The surface this binder covered on the bacterial tRNA(fMet)-specific endonuclease VapC was mostly helical, a patch of aliphatic and aromatic side chains with a few polar residues and an adjoining loop carrying an aspartate and two prolines. The structures and binding effects below all came from prediction, and none was measured.

Target sequence: MVIGLDTGFFIALMHKEKEALRLWNDLSLSDIPPVVSMLTIGELLYISFRLNKSDLGKQLAENIFIAANVVPVEREIVEKAAGLKASSGIPYVDSLILATFLISGCKEIHTTDKNHFSRVNTKGVKLFFHYLKKV

Starting minibinder, 81 residues: MIKEEIKKDLKILDILIEEMKKAVKEGNGEVITPEMVEAAKKQVKKYKNMFKNGEDEEKVYILARRHIYKILFKLLLIQIN

The predicted pose of the binder on its target:
Amino acid sequence: MVIGLDTGFFIALMHKEKEALRLWNDLSLSDIPPVVSMLTIGELLYISFRLNKSDLGKQLAENIFIAANVVPVEREIVEKAAGLKASSGIPYVDSLILATFLISGCKEIHTTDKNHFSRVNTKGVKLFFHYLKKV
Amino acid sequence: MIKEEIKKDLKILDILIEEMKKAVKEGNGEVITPEMVEAAKKQVKKYKNMFKNGEDEEKVYILARRHIYKILFKLLLIQIN
Repeated sequence: MVIGLDTGFFIALMHKEKEALRLWNDLSLSDIPPVVSMLTIGELLYISFRLNKSDLGKQLAENIFIAANVVPVEREIVEKAAGLKASSGIPYVDSLILATFLISGCKEIHTTDKNHFSRVNTKGVKLFFHYLKKV
Repeated sequence: MIKEEIKKDLKILDILIEEMKKAVKEGNGEVITPEMVEAAKKQVKKYKNMFKNGEDEEKVYILARRHIYKILFKLLLIQIN
């Protein structure tokens, strides 16, 4: 089963949120890598730079590059994302990430962004919303 | 070359399993659970059997490296406050 993980999921994981930790442990048992957008790599690096933790951010990014299937933004993803934004009105970055998951054949998506991803018709794809404690 | 890399990665996985056991004993059982340690042992045994049998060496190489980095991610989380 192919699982998509967005930026919010990794933030929850770094905050040691219980369900995110459990999912990451379960993924260690799977031979199928999770799908992660290259945009998520960029967002995690940006966050680490803002926190003056660039060495940590680079280490986390390297681990994700190897542990997951990190998918770059390509023409098909851009075109799919434009359609998703036109039909749902969610931010274009969210549309690009969601398009990545859909094109990659994800059957489950793990995110903290209930407000945006719940607005999209993702027939045949289960959305799992992880808690992220507001800081 | 690939066989040598697989042998190296399987040894690294054995070392990382011991690090996970240590992390559990040191009170980091929230991040690394005893169940994860047992699952990792089972997964490494699977990779060793595939390698010994000469099965699908490219697959074993990919899976072992992915497993290493999934564990390293968790060990790094222990260091984050």

In the starting model, the binder's third helix lay across target residues including L13, W24, L60 and A67, while its second helix reached toward L29 and D31. Each mutant was made from, and compared with, the best design at that point, which I'll call the parent sequence. All mutations were in the binder.

For L77→A, the computed result was far weaker binding. The leucine, late in helix 3, had rested against target L13 and M14 and made a backbone hydrogen bond to K16. The mutant could not be placed on the target reliably, so its contacts were unknown, but alanine was probably too short to cover that hydrophobic spot. L77 stayed.

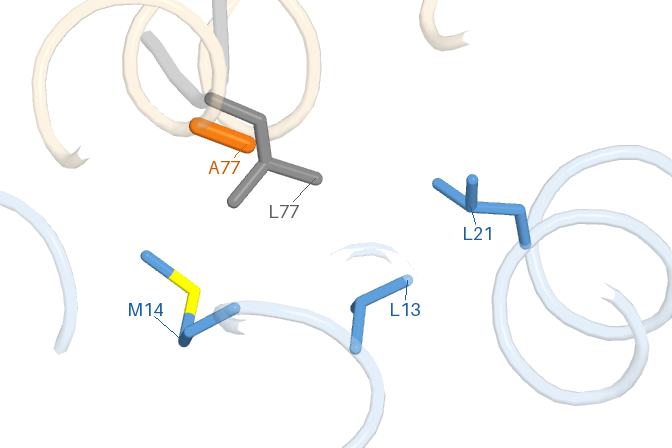
L77→A, with the old side chain in gray, the new one in orange, and target L13, M14 and L21 in blue. Only one of the repeated predictions is pictured each time, with dashes for its possible hydrogen bonds; the discussion ignores those that don't recur across predictions.

In this binder, I80→M was predicted to be neutral for binding. From the loop after helix 3, isoleucine had touched target L56 and made a backbone hydrogen bond to K16. Methionine kept L56 and reached M14 but lost the hydrogen bond, while binder K70 picked up target A67. It looked like an even trade, and the parent sequence was kept.

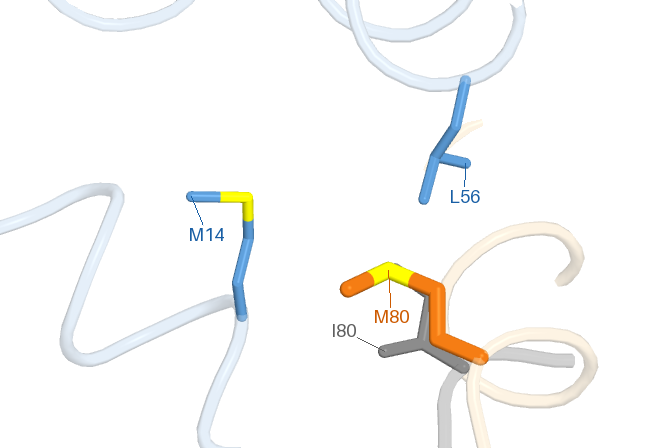
I80→M beside target M14 and L56.

H67→F tightened the modelled hold on the target. The histidine in helix 3 had only grazed target S28, whereas phenylalanine settled against both S28 and L29. Binder Q43 also gained a hydrogen bond to the L29 backbone. A larger, nonpolar ring plausibly made a better neighbor for that leucine, and this mutant became the parent sequence.

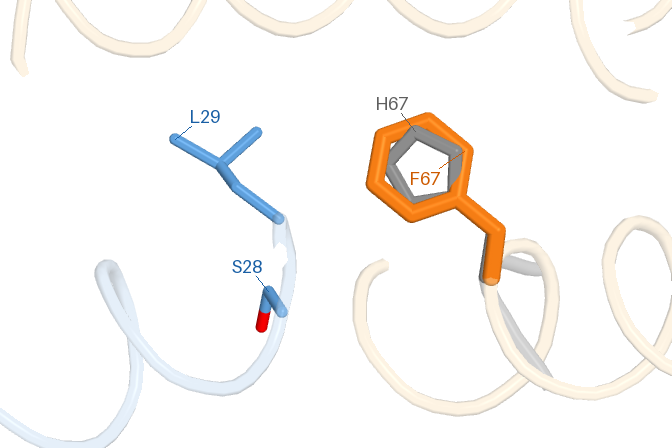
H67→F next to target S28 and L29.

The M36→S mutant had higher predicted affinity than the parent sequence. At this helix 2 position, both side chains made only glancing contact with target N25, and binder F67 lost its contact with target L29, so the contacts did not explain the gain. S36 was carried forward along with F67.

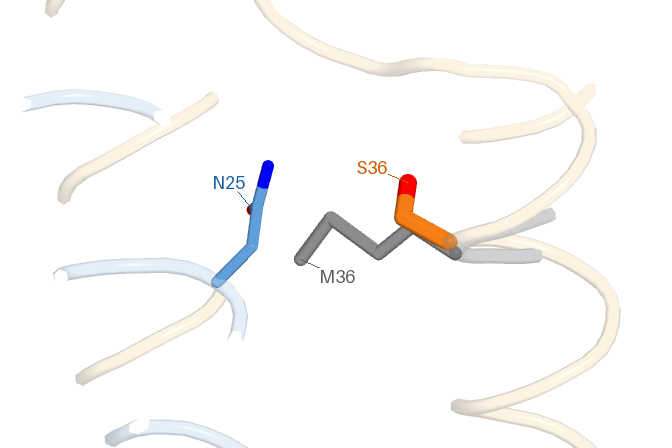
M36→S near target N25.

Binding was computed to be far tighter with K70→F. The lysine in helix 3 had hydrogen-bonded to the backbone of target L27 and S30 and leaned on L27 and S28. Phenylalanine gave up those two bonds, kept the backbone hydrogen bond to W24, and nestled among W24, L27, S28, P34 and A67. Elsewhere, binder K59 gained a salt bridge to target D31, and F67 regained target L29. The likely reason for the gain was that this largely nonpolar hollow suited an aromatic ring better than a charged amine, which is costly to take out of water. F70 joined the parent sequence.

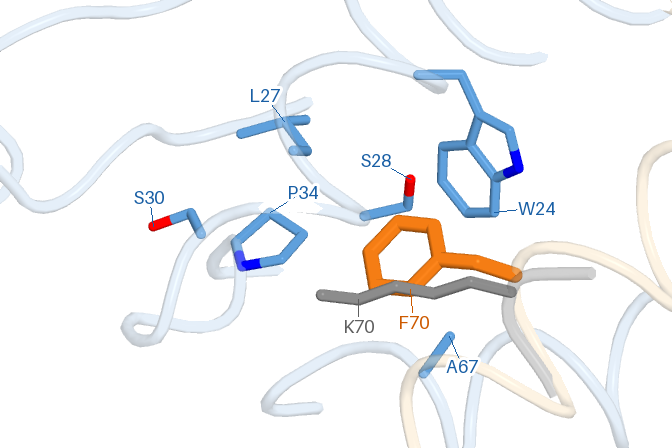
K70→F among target W24, L27, S28, S30, P34 and A67.

I15→T neither helped nor hindered predicted binding. Neither residue at this helix 1 position made a consistent contact with the target, and the mutation was not kept.

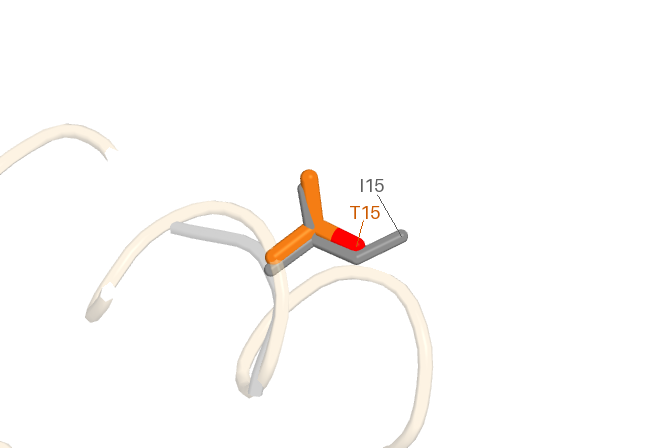
I15→T, with no target residue near enough to show.

K59→R left the modelled hold about as it was. Lysine and arginine each formed a salt bridge from helix 3 to target D31, so one positive side chain apparently served as well as the other. The parent sequence kept its lysine.

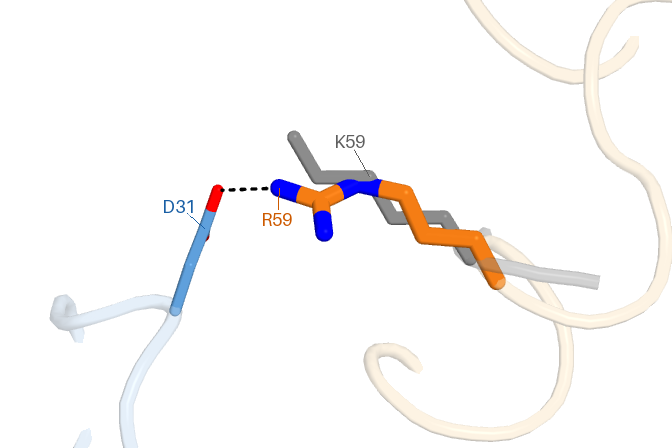
K59→R beside target D31.

Predicted affinity for the K74→L mutant was similar to that of the parent sequence. The helix 3 lysine had lain against target W24 and hydrogen-bonded to N25, and leucine kept only the W24 contact. Perhaps the hydrogen bond added little, or a more hydrophobic side chain made up for its loss. K74 stayed.

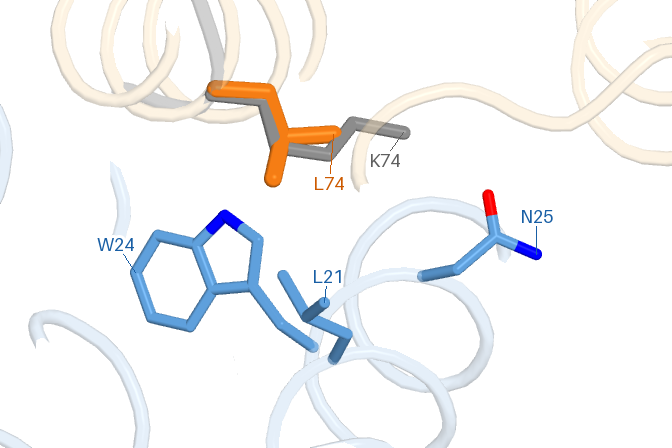
K74→L with target L21, W24 and N25.

Computed binding was essentially unaltered by R65→T. Although in helix 3, both residues merely brushed target I66, so there was probably little to lose by removing the charge and shortening the side chain. The mutation was dropped.

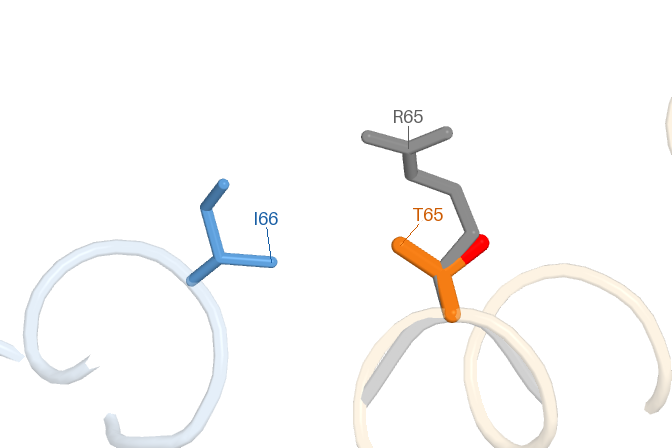
R65→T near target I66.

F70→I was predicted to hinder binding severely. Isoleucine still touched target W24, L27 and S28 and kept the backbone hydrogen bond to W24, but it no longer reached P34 or A67. Binder Q43 also lost its hydrogen bond and packing with target L29, and binder K46 lost its salt bridge to D31. Taken with the lysine result, this suggested that hydrophobicity alone was not enough, and that the hollow needed the reach and flat face of the ring. F70 was retained.

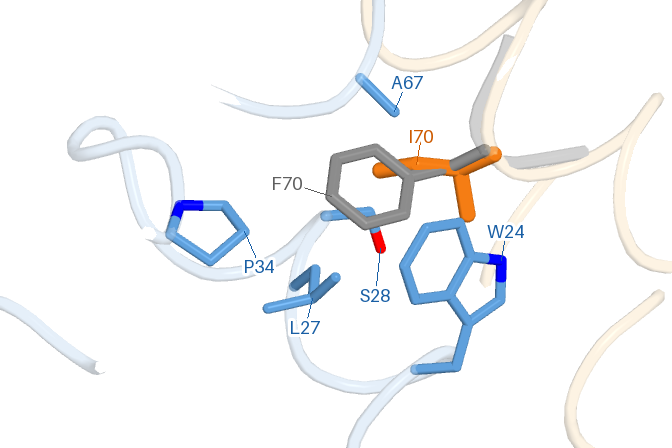
F70→I among target W24, L27, S28, P34 and A67.

S36→M, a reversion, left the predicted grip much the same. Methionine now rested on target N25, while binder A39 lost target L29 and the salt bridge from binder K46 to D31 disappeared. Serine's earlier advantage thus did not show up once F70 was present, a hint that it depended on the surrounding sequence. S36 remained.

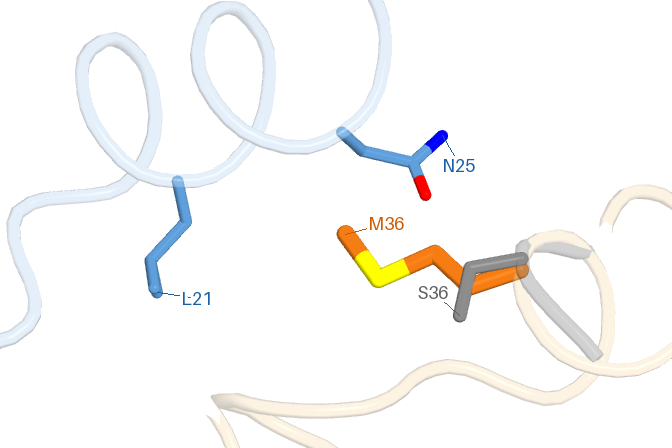
S36→M beside target L21 and N25.

The R66→Y mutant had far lower predicted affinity than the parent sequence. Arginine had stretched from helix 3 across target P33 and A67, whereas tyrosine touched only P33. Binder A39 and K46 also lost their contacts with target L29 and D31, but the same losses had been tolerated with S36→M. That pointed to position 66 itself, where the rigid ring may have fitted poorly or the positive charge may have been missed. R66 stayed.

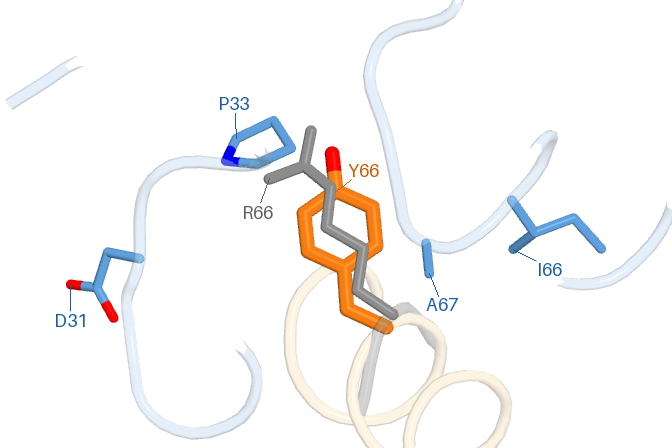
R66→Y with target D31, P33, I66 and A67.

For V60→I, computed binding came out about the same. Neither side chain at this helix 3 position had a steady target partner. The hydrogen bond from binder Q43 to target L29 and the salt bridge from binder K46 to target D31 both dropped out, suggesting that neither was essential. The parent sequence was unchanged.

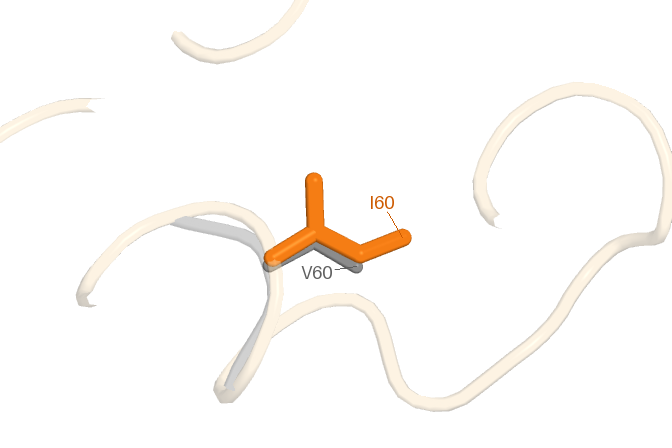
V60→I, with no target residue within drawing range.

I80→W was neutral for predicted binding. In this parent sequence, the loop isoleucine touched only target L56. Tryptophan spread over M14, S48, K53, L56 and L60 and made a backbone hydrogen bond to K53, and binder Q79 gained L56. Meanwhile, helix 2 lost the A39 contact and Q43 hydrogen bond to target L29, plus the K46 salt bridge. Gains and losses may have cancelled, and the mutation was not kept.

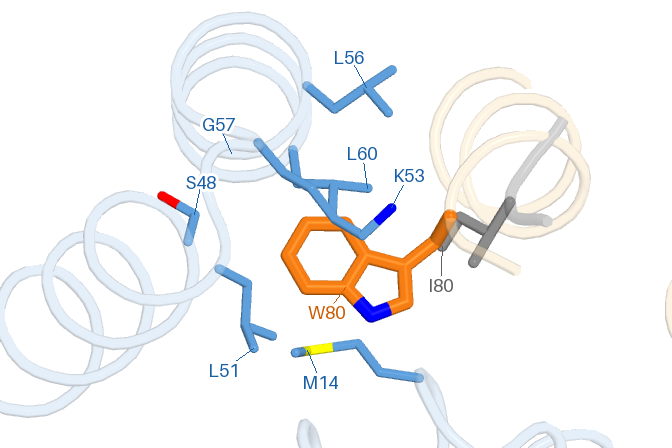
I80→W among target M14, S48, L51, K53, L56, G57 and L60.

R66→K left the modelled hold roughly where it had been. Lysine kept both target P33 and A67 and added a hydrogen bond to the I66 backbone, while binder K46 lost its salt bridge. The contrast with tyrosine suggested that a long, flexible, positive side chain suited this spot, though it did not separate shape from charge. The parent sequence kept arginine.

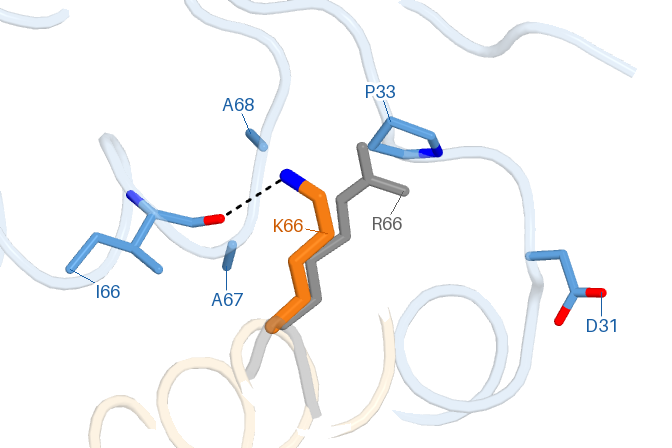
R66→K beside target D31, P33, I66, A67 and A68.

The D9→N mutant was similar to the parent sequence in predicted affinity. Neither residue made lasting contact with the target from helix 1. Binder R65 gained contact with target I66 and binder K46 lost its bridge to D31, with no evident net effect. D9 stayed.

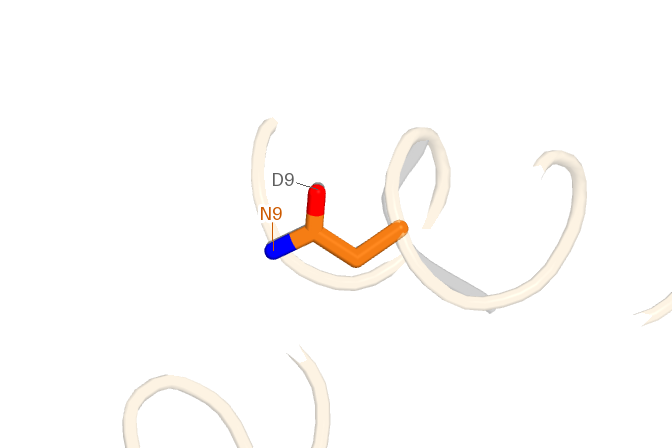
D9→N, with no target residue close enough to appear.

The best design overall was M36→S + H67→F + K70→F, which had a confidently modelled interface and was predicted to bind far better than the starting minibinder.

Final sequence: MIKEEIKKDLKILDILIEEMKKAVKEGNGEVITPESVEAAKKQVKKYKNMFKNGEDEEKVYILARRFIYFILFKLLLIQIN

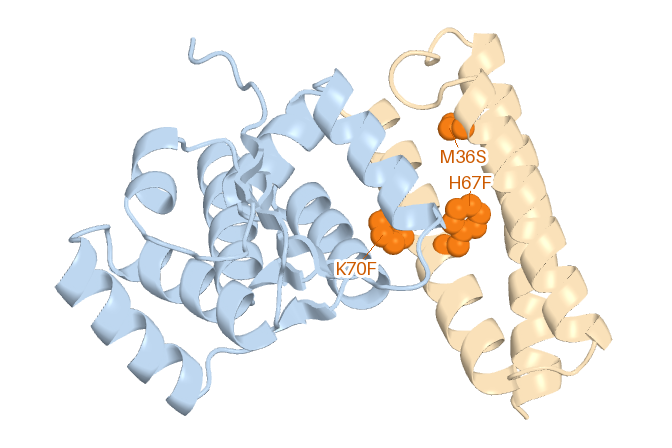
The whole final complex, with the target in pale blue, the binder in pale orange, and the side chains from M36→S + H67→F + K70→F as orange spheres.

For anyone designing against this surface, the predictions favored an interface carried by helix 3. They called for phenylalanine at binder position 70 to span target W24, L27, P34 and A67, leucine at 77 against target L13 and M14, and arginine or lysine at 66 across target P33 and A67. Phenylalanine at 67, beside target S28 and L29, also helped. Binder Y69, F73 and L76 covered much of the remaining patch but were never mutated, so their importance went untested.

Serine at 36 helped in one background only, and positions 59, 74 and 80 accepted the alternatives tried without predicted gain, even when contacts were added. The changes to avoid were trimming 77 to alanine, putting lysine or isoleucine at 70, and placing tyrosine at 66.